Target, a phasin protein from Alphaproteobacteria: MALIEDLADQLAADTMTAMREMGDDQLYMQVSKVLGASSQTLQEAFLTSIRIRQAEVRARQFLEQTIAAARSGAAPPEAPRPAEDGH

Starting minibinder, 93 residues: SIVRRIVRRAHEIFAEADPEAEVDEEQIAADEAAVERALAKGGDDDDLIDHVWFHALSAHQSVVDRLGLEGVARIRQRFRAEAEEILEEHRRQ

Backbone model:
Amino acid sequence: MALIEDLADQLAADTMTAMREMGDDQLYMQVSKVLGASSQTLQEAFLTSIRIRQAEVRARQFLEQTIAAARSGAAPPEAPRPAEDGH
Amino acid sequence: SIVRRIVRRAHEIFAEADPEAEVDEEQIAADEAAVERALAKGGDDDDLIDHVWFHALSAHQSVVDRLGLEGVARIRQRFRAEAEEILEEHRRQ
């Protein structure tokens, strides 16, 4: 993995943690501005990691809710099979 | 609205850079709303431009895959220059 991508991802993870603990859902934009002053490539790598991590949070929340519904006996269908709807 | 004009311009730039990207009015409206929510917490014109870029690129994440980080950084510079011109024109009215 390239140094730029690894550093950007580590900083994005720490920024996500800080935003959650502080209740500030825009801190990543301020960090991004600092990066952009030195390297626009590092800035874009950081923002890409932020976008991926935000998507993962939403997907994990869906997964947890789905599992909780199944365990509560909300008569769900079986565990989801691969949704092979052909493409 | 000035936010919608700038959001639309970002989407147009992505459509110029990525043949599979399309300018989608529903996505433009969604991005405008997201930017306006972010600005309600405070921000200046630089923050507006940064929020537009972030939300519009989220709708076109495949652009990063195709252009690479350097290519994305290049079109961001073009977008910022155009957005600054749009905002300056707006302020003089």
């Amino acid at each position: 993995m390239a140094l730029i991508e690894d550093l950007a991802d580590q900083l994005a993870a720490d920024t996500m943690t800080a935003m959650r603990e502080m209740g500030d859902d825009q801190l990543y934009m301020q960090v991004s501005k600092v990066l952009g002053a030195s390297s626009q490539t590092l800035q874009e790598a950081f923002l890409t990691s932020i976008r991926i991590r935000q998507a993962e949070v939403r997907a994990r929340q869906f997964l947890e809710q789905t599992i909780a519904a199944a365990r509560s006996g909300a008569a769900p269908p079986e565990a989801p099979r691969p949704a092979e709807d052909g493409h | 609205s000035i936010v919608r004009r700038i959001v639309r311009r970002a989407h147009e730039i992505f459509a110029e850079a990525d043949p599979e990207a399309e300018v989608d009015e529903e996505q433009i409206a969604a991005d405008e709303a997201a930017v306006e929510r972010a600005l309600a917490k405070g921000g200046d014109d630089d923050d507006l431009i940064d929020h537009v870029w972030f939300h519009a690129l989220s709708a076109h994440q495949s652009v990063v895959d195709r252009l690479g980080l350097e290519g994305v950084a290049r079109i961001r510079q073009r977008f910022r220059a155009e957005a600054e011109e749009i905002l300056e024109e707006h302020r003089r009215q």

The site was mostly helical. It included a hydrophobic patch formed by the target's Tyr28, Met29, Leu47 and Ile50, with polar residues such as Asp25, Gln26, Lys33, Gln40, Glu44 and Arg51 around it. The binder met it chiefly with helices 3 and 5. All structures and effects reported here were predicted by computation, and none was measured. The starting sequence served as the first baseline.

The first design had tyrosine in place of Lys41, which formed a salt bridge from helix 2 to the target's Asp25, and glutamate in place of Trp53, which hydrogen-bonded from helix 3 to the target's Glu44. The pair was predicted to be deleterious. No reliable binding arrangement emerged. A lost charge pair or a new acid beside Glu44 could have been responsible.

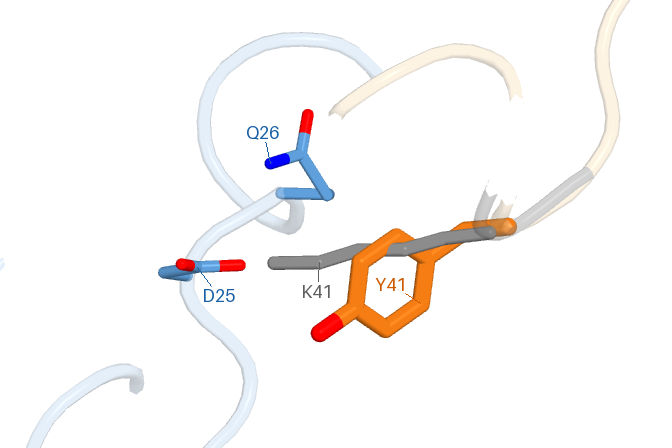
Tyrosine in place of Lys41 near the target's Asp25 and Gln26, with the old side chain gray, the new one orange and target residues blue. Dashes in these pictures mark polar contacts in a single prediction; the text goes by what most predictions agree on, which may be fewer bonds.

Next came valine in place of Ala38, a helix 2 residue that grazed the target's Gln26, and glutamate in place of Asp47, which paired from helix 3 with the target's Lys33. The predicted effect was negative, and the binder's position became uncertain. Glutamate kept the charge, so its longer reach or valine's branching may have mattered.

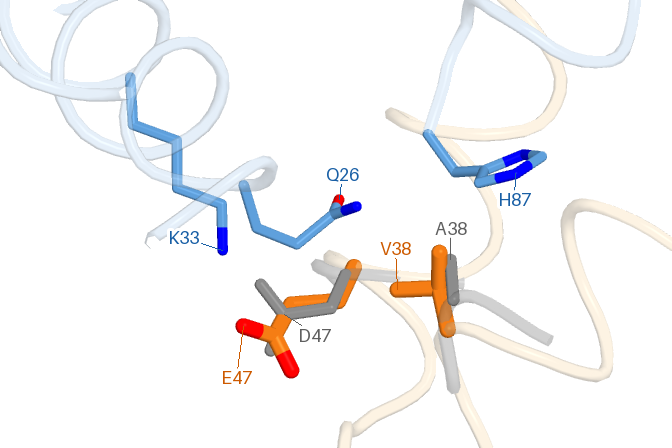
Glutamate in place of Asp47 and valine in place of Ala38, with the target's Gln26, Lys33 and His87.

Glutamine in place of Asp47 was combined with arginine in place of Trp53, altering the partners of the target's Lys33 and Glu44. This design was predicted to be deleterious and could not be placed with confidence. Arginine might have paired with Glu44, but any such gain apparently failed to offset losing the aspartate's charge, the indole ring, or both.

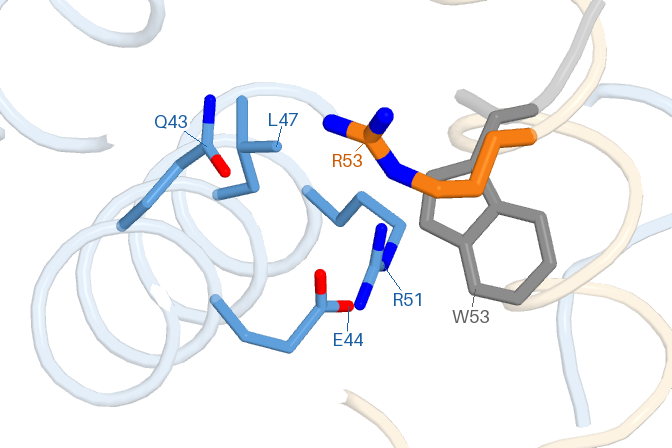
Arginine in place of Trp53, with the target's Gln43, Glu44, Leu47 and Arg51.

Another design put glutamine in place of Ala38, at the edge of the target's Gln26, and proline in place of Leu69, which lay in helix 5 against the target's Glu5, Thr41, Glu44 and Ala45. The predicted effect was negative, with no dependable model of the complex. Proline may have disturbed the helix, although its effect was not separated from glutamine's.

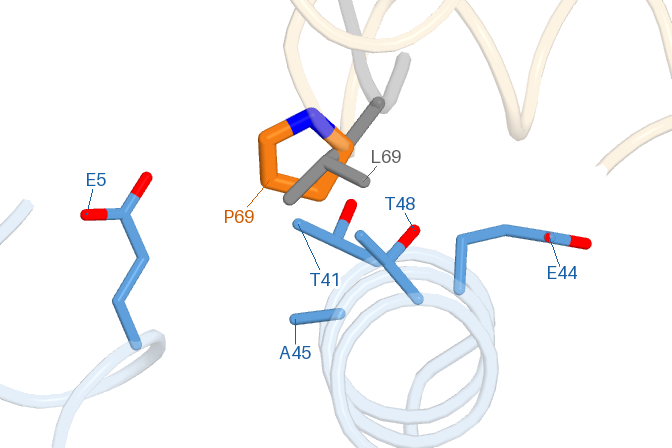
Proline in place of Leu69, with the target's Glu5, Thr41, Glu44, Ala45 and Thr48.

Leucine in place of Phe54 was tested alone. This helix 3 ring nestled among the target's Tyr28, Met29, Leu47, Ile50 and Arg51. The replacement was predicted to be strongly deleterious, and the docking became unreliable. Leucine was still hydrophobic, so the patch probably depended on the size and flat shape of the ring.

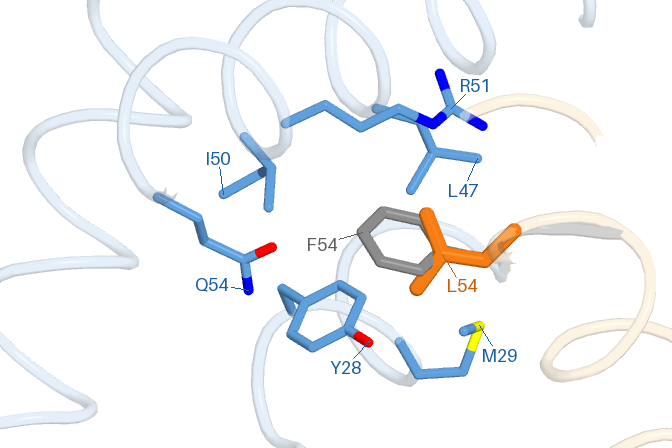
Leucine in place of Phe54, overlaid on the baseline's pose, with the target's Tyr28, Met29, Leu47, Ile50, Arg51 and Gln54.

In helix 5, proline in place of Arg76 changed a residue that hydrogen-bonded to the target's Gln43 and formed a salt bridge with its Glu44. The predicted effect was strongly negative. No trustworthy complex remained, plausibly because proline could supply neither interaction and also lacked the backbone NH that a helix uses.

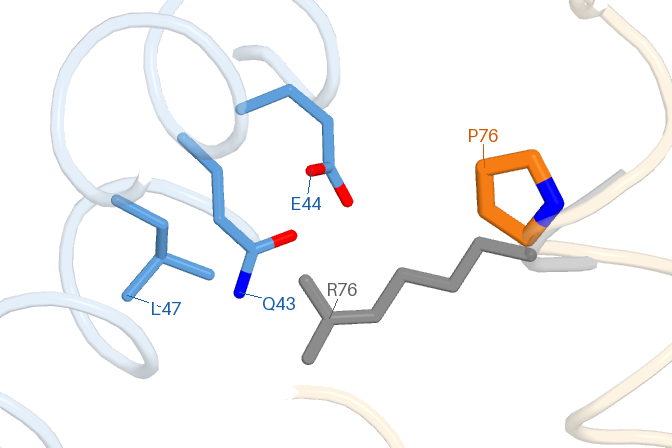
Proline in place of Arg76, overlaid on the baseline's pose, with the target's Gln43, Glu44 and Leu47.

The following design had leucine in place of Asp50, which rested in helix 3 against the target's Met29. It was predicted to be deleterious, leaving the binding mode unresolved. Leucine would ordinarily suit a methionine neighbor, but the target's Lys33 was also near and may have favored an acid.

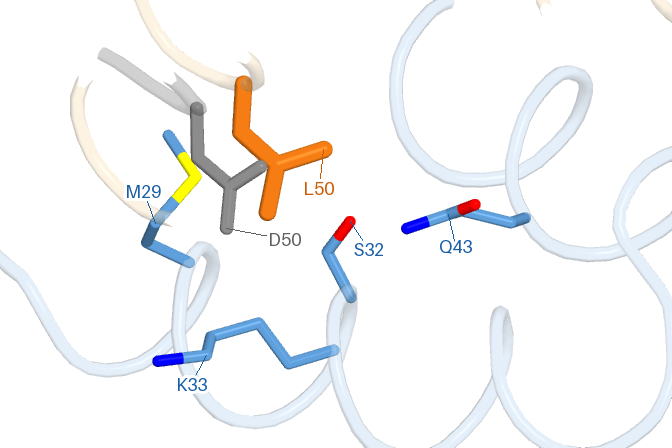
Leucine in place of Asp50, with the target's Met29, Ser32, Lys33 and Gln43.

Isoleucine in place of Phe54 and tryptophan in place of Arg76 together altered the ring in the hydrophobic patch and the partner of the target's Gln43 and Glu44. A large negative effect was predicted, without a credible docked structure. Either the missing phenyl ring or the missing positive charge might have sufficed, given the earlier single replacements.

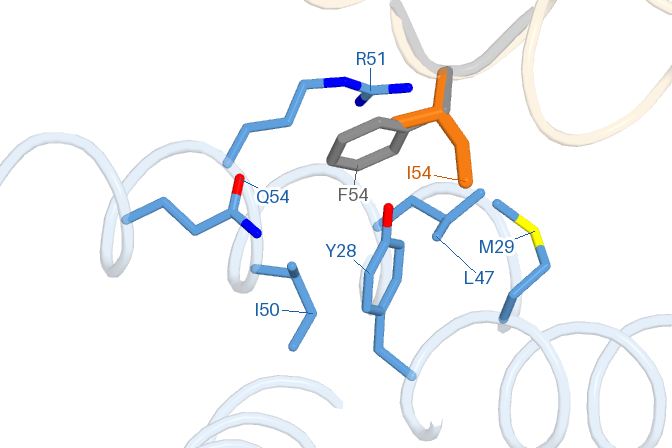
Isoleucine in place of Phe54, overlaid on the baseline's pose, with the target's Tyr28, Met29, Leu47, Ile50, Arg51 and Gln54.

Tryptophan in place of Phe54 offered a larger ring to the same patch around the target's Met29 and Leu47. It was predicted to be deleterious, though less severely than leucine. The binder's placement was again doubtful. Aromatic character may have helped, but phenylalanine's dimensions seemed to fit best.

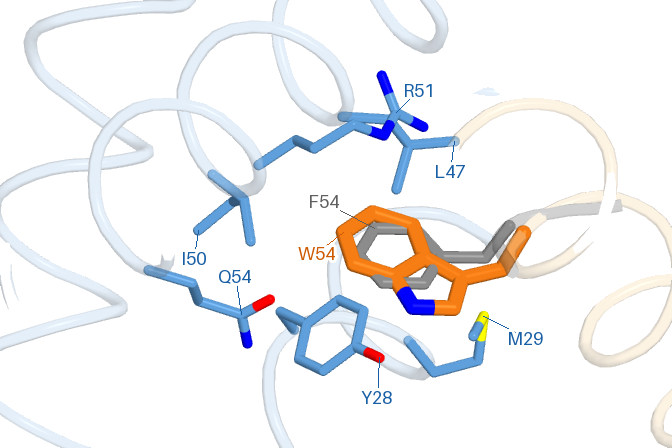
Tryptophan in place of Phe54, with the target's Tyr28, Met29, Leu47, Ile50, Arg51 and Gln54.

Phenylalanine in place of Gln61, which brushed the target's Thr48 and Arg51 from helix 4, accompanied serine in place of Gln77, which lay against the target's Gln40 and hydrogen-bonded to it from helix 5. The predicted effect was strongly negative, and no clear interface was obtained. Serine may have been too short, or phenylalanine too bulky.

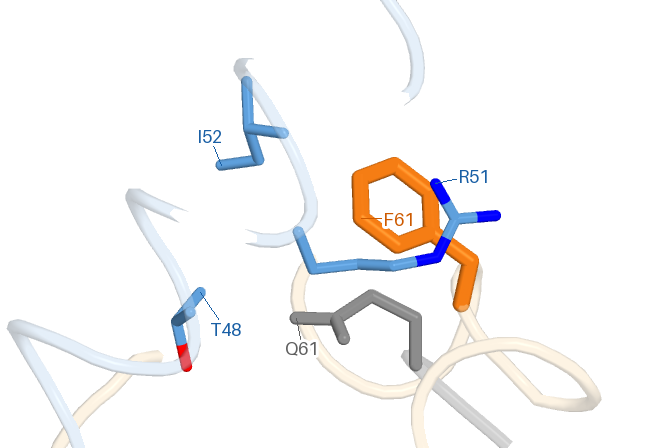
Phenylalanine in place of Gln61, with the target's Thr48, Arg51 and Ile52.

Aspartate in place of Ala38, which scarcely reached the target's Gln26, was paired with alanine in place of Leu69, which touched the target's Glu5, Thr41, Glu44 and Ala45. The combination was predicted to be beneficial and became the baseline. Asp38 hydrogen-bonded to Gln26, while Ala69 kept the leucine's contacts except that with Glu5. A carboxylate accepts hydrogen bonds readily from an amide, but this design alone could not apportion the gain.

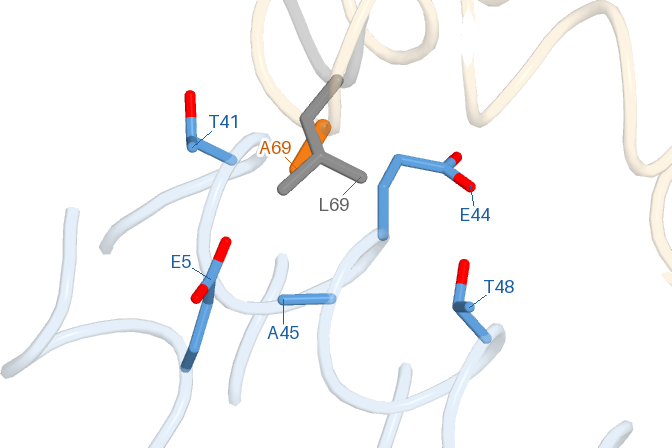
Alanine in place of Leu69, with the target's Glu5, Thr41, Glu44, Ala45 and Thr48.

Alanine in place of Asp38 then withdrew the side chain bonded to the target's Gln26, while Ala69 stayed. The predicted effect was strongly negative, and the complex was no longer well defined. Asp38 therefore mattered in this baseline, probably through that bond, and Ala69 alone did not sustain the gain.

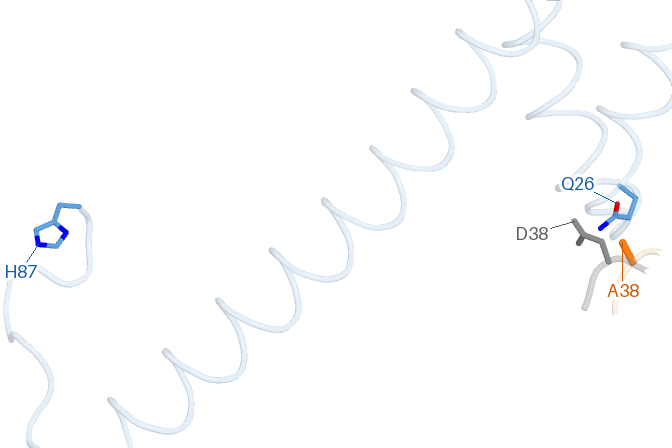
Alanine in place of Asp38, with the target's Gln26 and His87.

Methionine in place of Lys41 changed a residue that now both paired with the target's Asp25 and leaned on its Gln26. This was predicted to be strongly deleterious. Met41 made no lasting contact, and hydrogen bonds from Asp38 to the target's Gln26 and from the Phe54 backbone to its Arg51 disappeared. The binder's Leu57 and Gln61 gained contacts with the target's Leu47 and Arg51, respectively. In this baseline, lysine may have steadied the neighboring interactions.

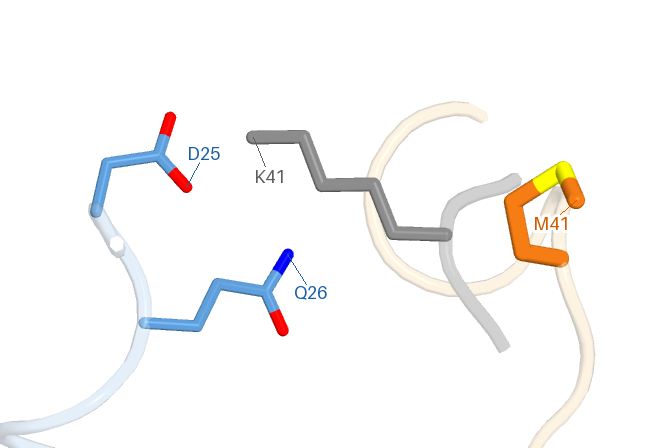
Methionine in place of Lys41, with the target's Asp25 and Gln26.

Alanine in place of Val72 shortened a helix 5 side chain that pressed against the target's Glu44. The predicted effect was large and negative. The binder had no well-supported position, suggesting that a methyl group covered too little of the glutamate's hydrocarbon stem.

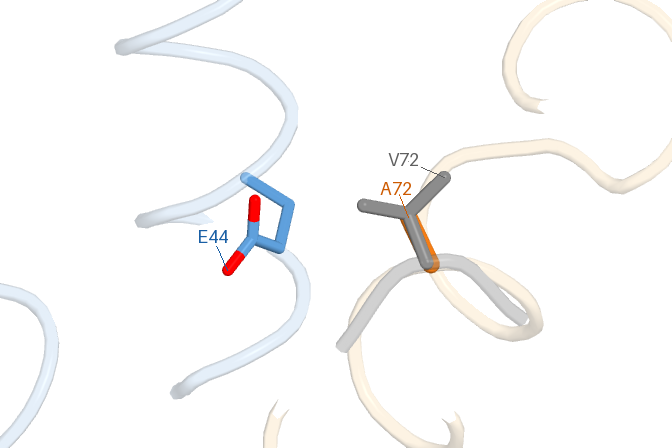
Alanine in place of Val72, with the target's Glu44.

Phenylalanine in place of Leu57 enlarged a helix 3 residue lying against the target's Arg51. It was predicted to be strongly deleterious, and no convincing complex formed. Aromatic rings can stack on arginine, but there was probably too little room here.

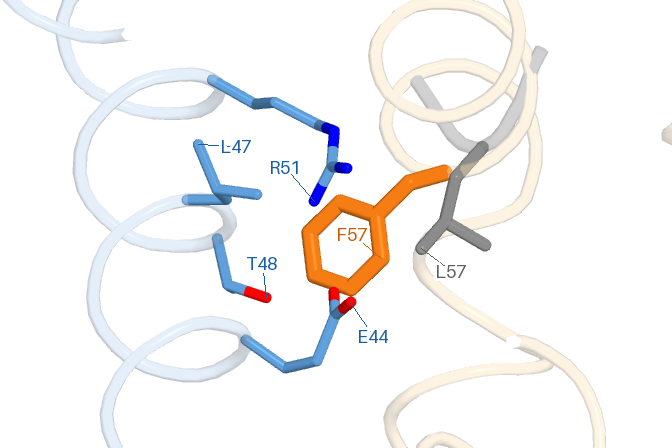
Phenylalanine in place of Leu57, overlaid on the baseline's pose, with the target's Glu44, Leu47, Thr48 and Arg51.

Glycine in place of Leu57 removed the side chain that lay against the target's Arg51. The replacement was predicted to be strongly beneficial and was carried into the baseline. Gly57 hardly met Arg51, but the binder's Trp53 backbone now hydrogen-bonded to that arginine. The binder's Glu26 gained a salt bridge, and its Gln27 a hydrogen bond, with the target's loop residue Arg81. Asp38 lost its side-chain bond to the target's Gln26, although its backbone bonded there. Clearing space probably let Arg51 approach the binder's main chain, outweighing glycine's usual cost in a helix.

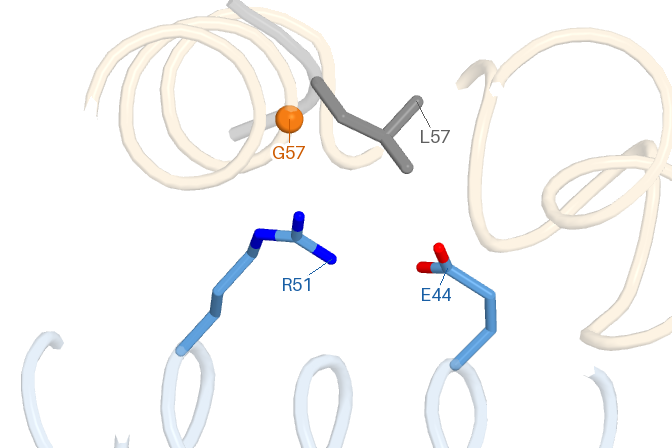
Glycine in place of Leu57, with the target's Glu44 and Arg51.

Leucine in place of Lys41 revisited the salt bridge to the target's Asp25. The predicted effect was neutral, and the baseline kept lysine. Leu41 held no consistent contact, just as methionine had not, so the contacts at this position did not explain the difference. The interface with Gly57 may have depended less on this bridge.

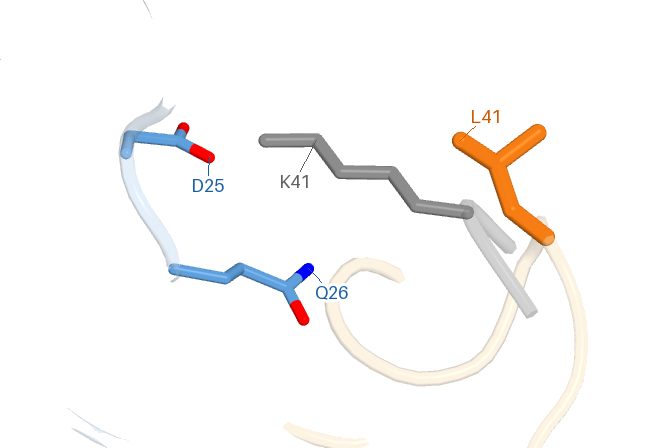
Leucine in place of Lys41, with the target's Asp25 and Gln26.

Tryptophan in place of Val72, which pressed on the target's Glu44, was tested with tyrosine in place of Gln77, the partner of the target's Gln40. The pair was predicted to be deleterious. Trp72 hydrogen-bonded to Glu44, but Tyr77 found no stable partner. The binder's Asp38, Trp53 and Gln61 gained contacts, while its Val64 left the target's Thr48 and its Ala69 left Thr41 and Glu44. One or both rings may have pushed this end of the binder away.

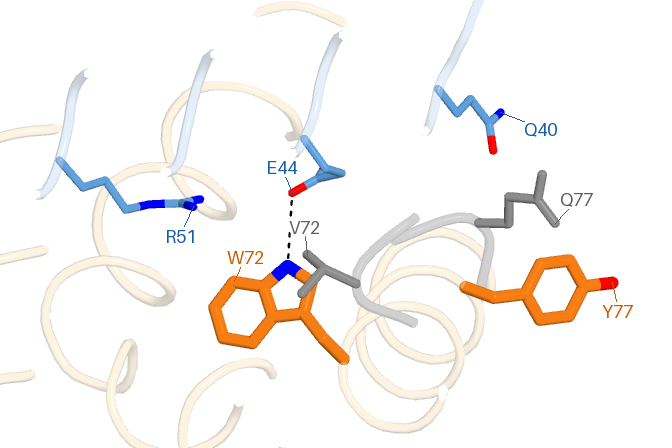
Tryptophan in place of Val72 and tyrosine in place of Gln77, with the target's Gln40, Glu44 and Arg51.

The best design overall carried Asp38, Gly57 and Ala69, and was predicted to be a large improvement on the start, with a confidently modelled interface.

Final sequence: SIVRRIVRRAHEIFAEADPEAEVDEEQIAADEAAVERDLAKGGDDDDLIDHVWFHAGSAHQSVVDRLGAEGVARIRQRFRAEAEEILEEHRRQ

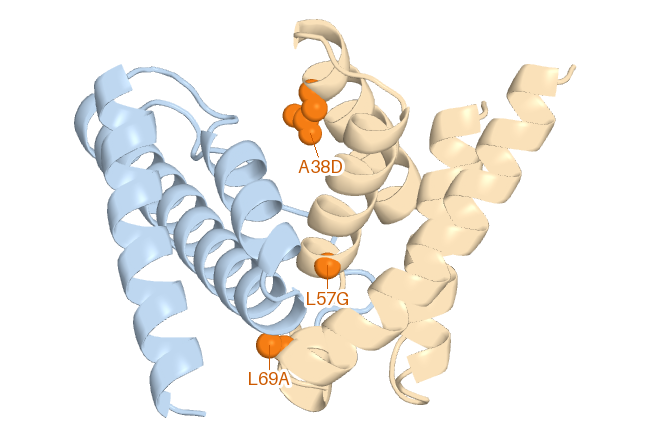
The final complex, with the target pale blue, the binder pale orange and side chains differing from the start as orange spheres.

The predictions favored a binder anchored by phenylalanine at position 54, in the target's patch of Tyr28, Met29, Leu47 and Ile50, with neither an aliphatic side chain nor a larger ring substituting well. They favored glycine at 57, apparently leaving the target's Arg51 room to bond to the backbone of binder residues 53 and 54. Around the target's Glu44, they favored valine at 72 and arginine at 76, with Trp53 and Ala69 retained on less direct evidence.

At the rim, the favored binder set Asp46, Asp47 and Asp50 against the target's Lys33, Asp38 beside its Gln26, Gln77 against its Gln40, and Glu26 and Gln27 toward its Arg81. Of these, only Asp38 and Asp50 were tested singly. Lys41 appeared important before Gly57 was introduced, but replaceable by leucine afterward. The predictions argued against bulk at 57, trimming Val72, a hydrophobic residue at 50 and proline in helix 5.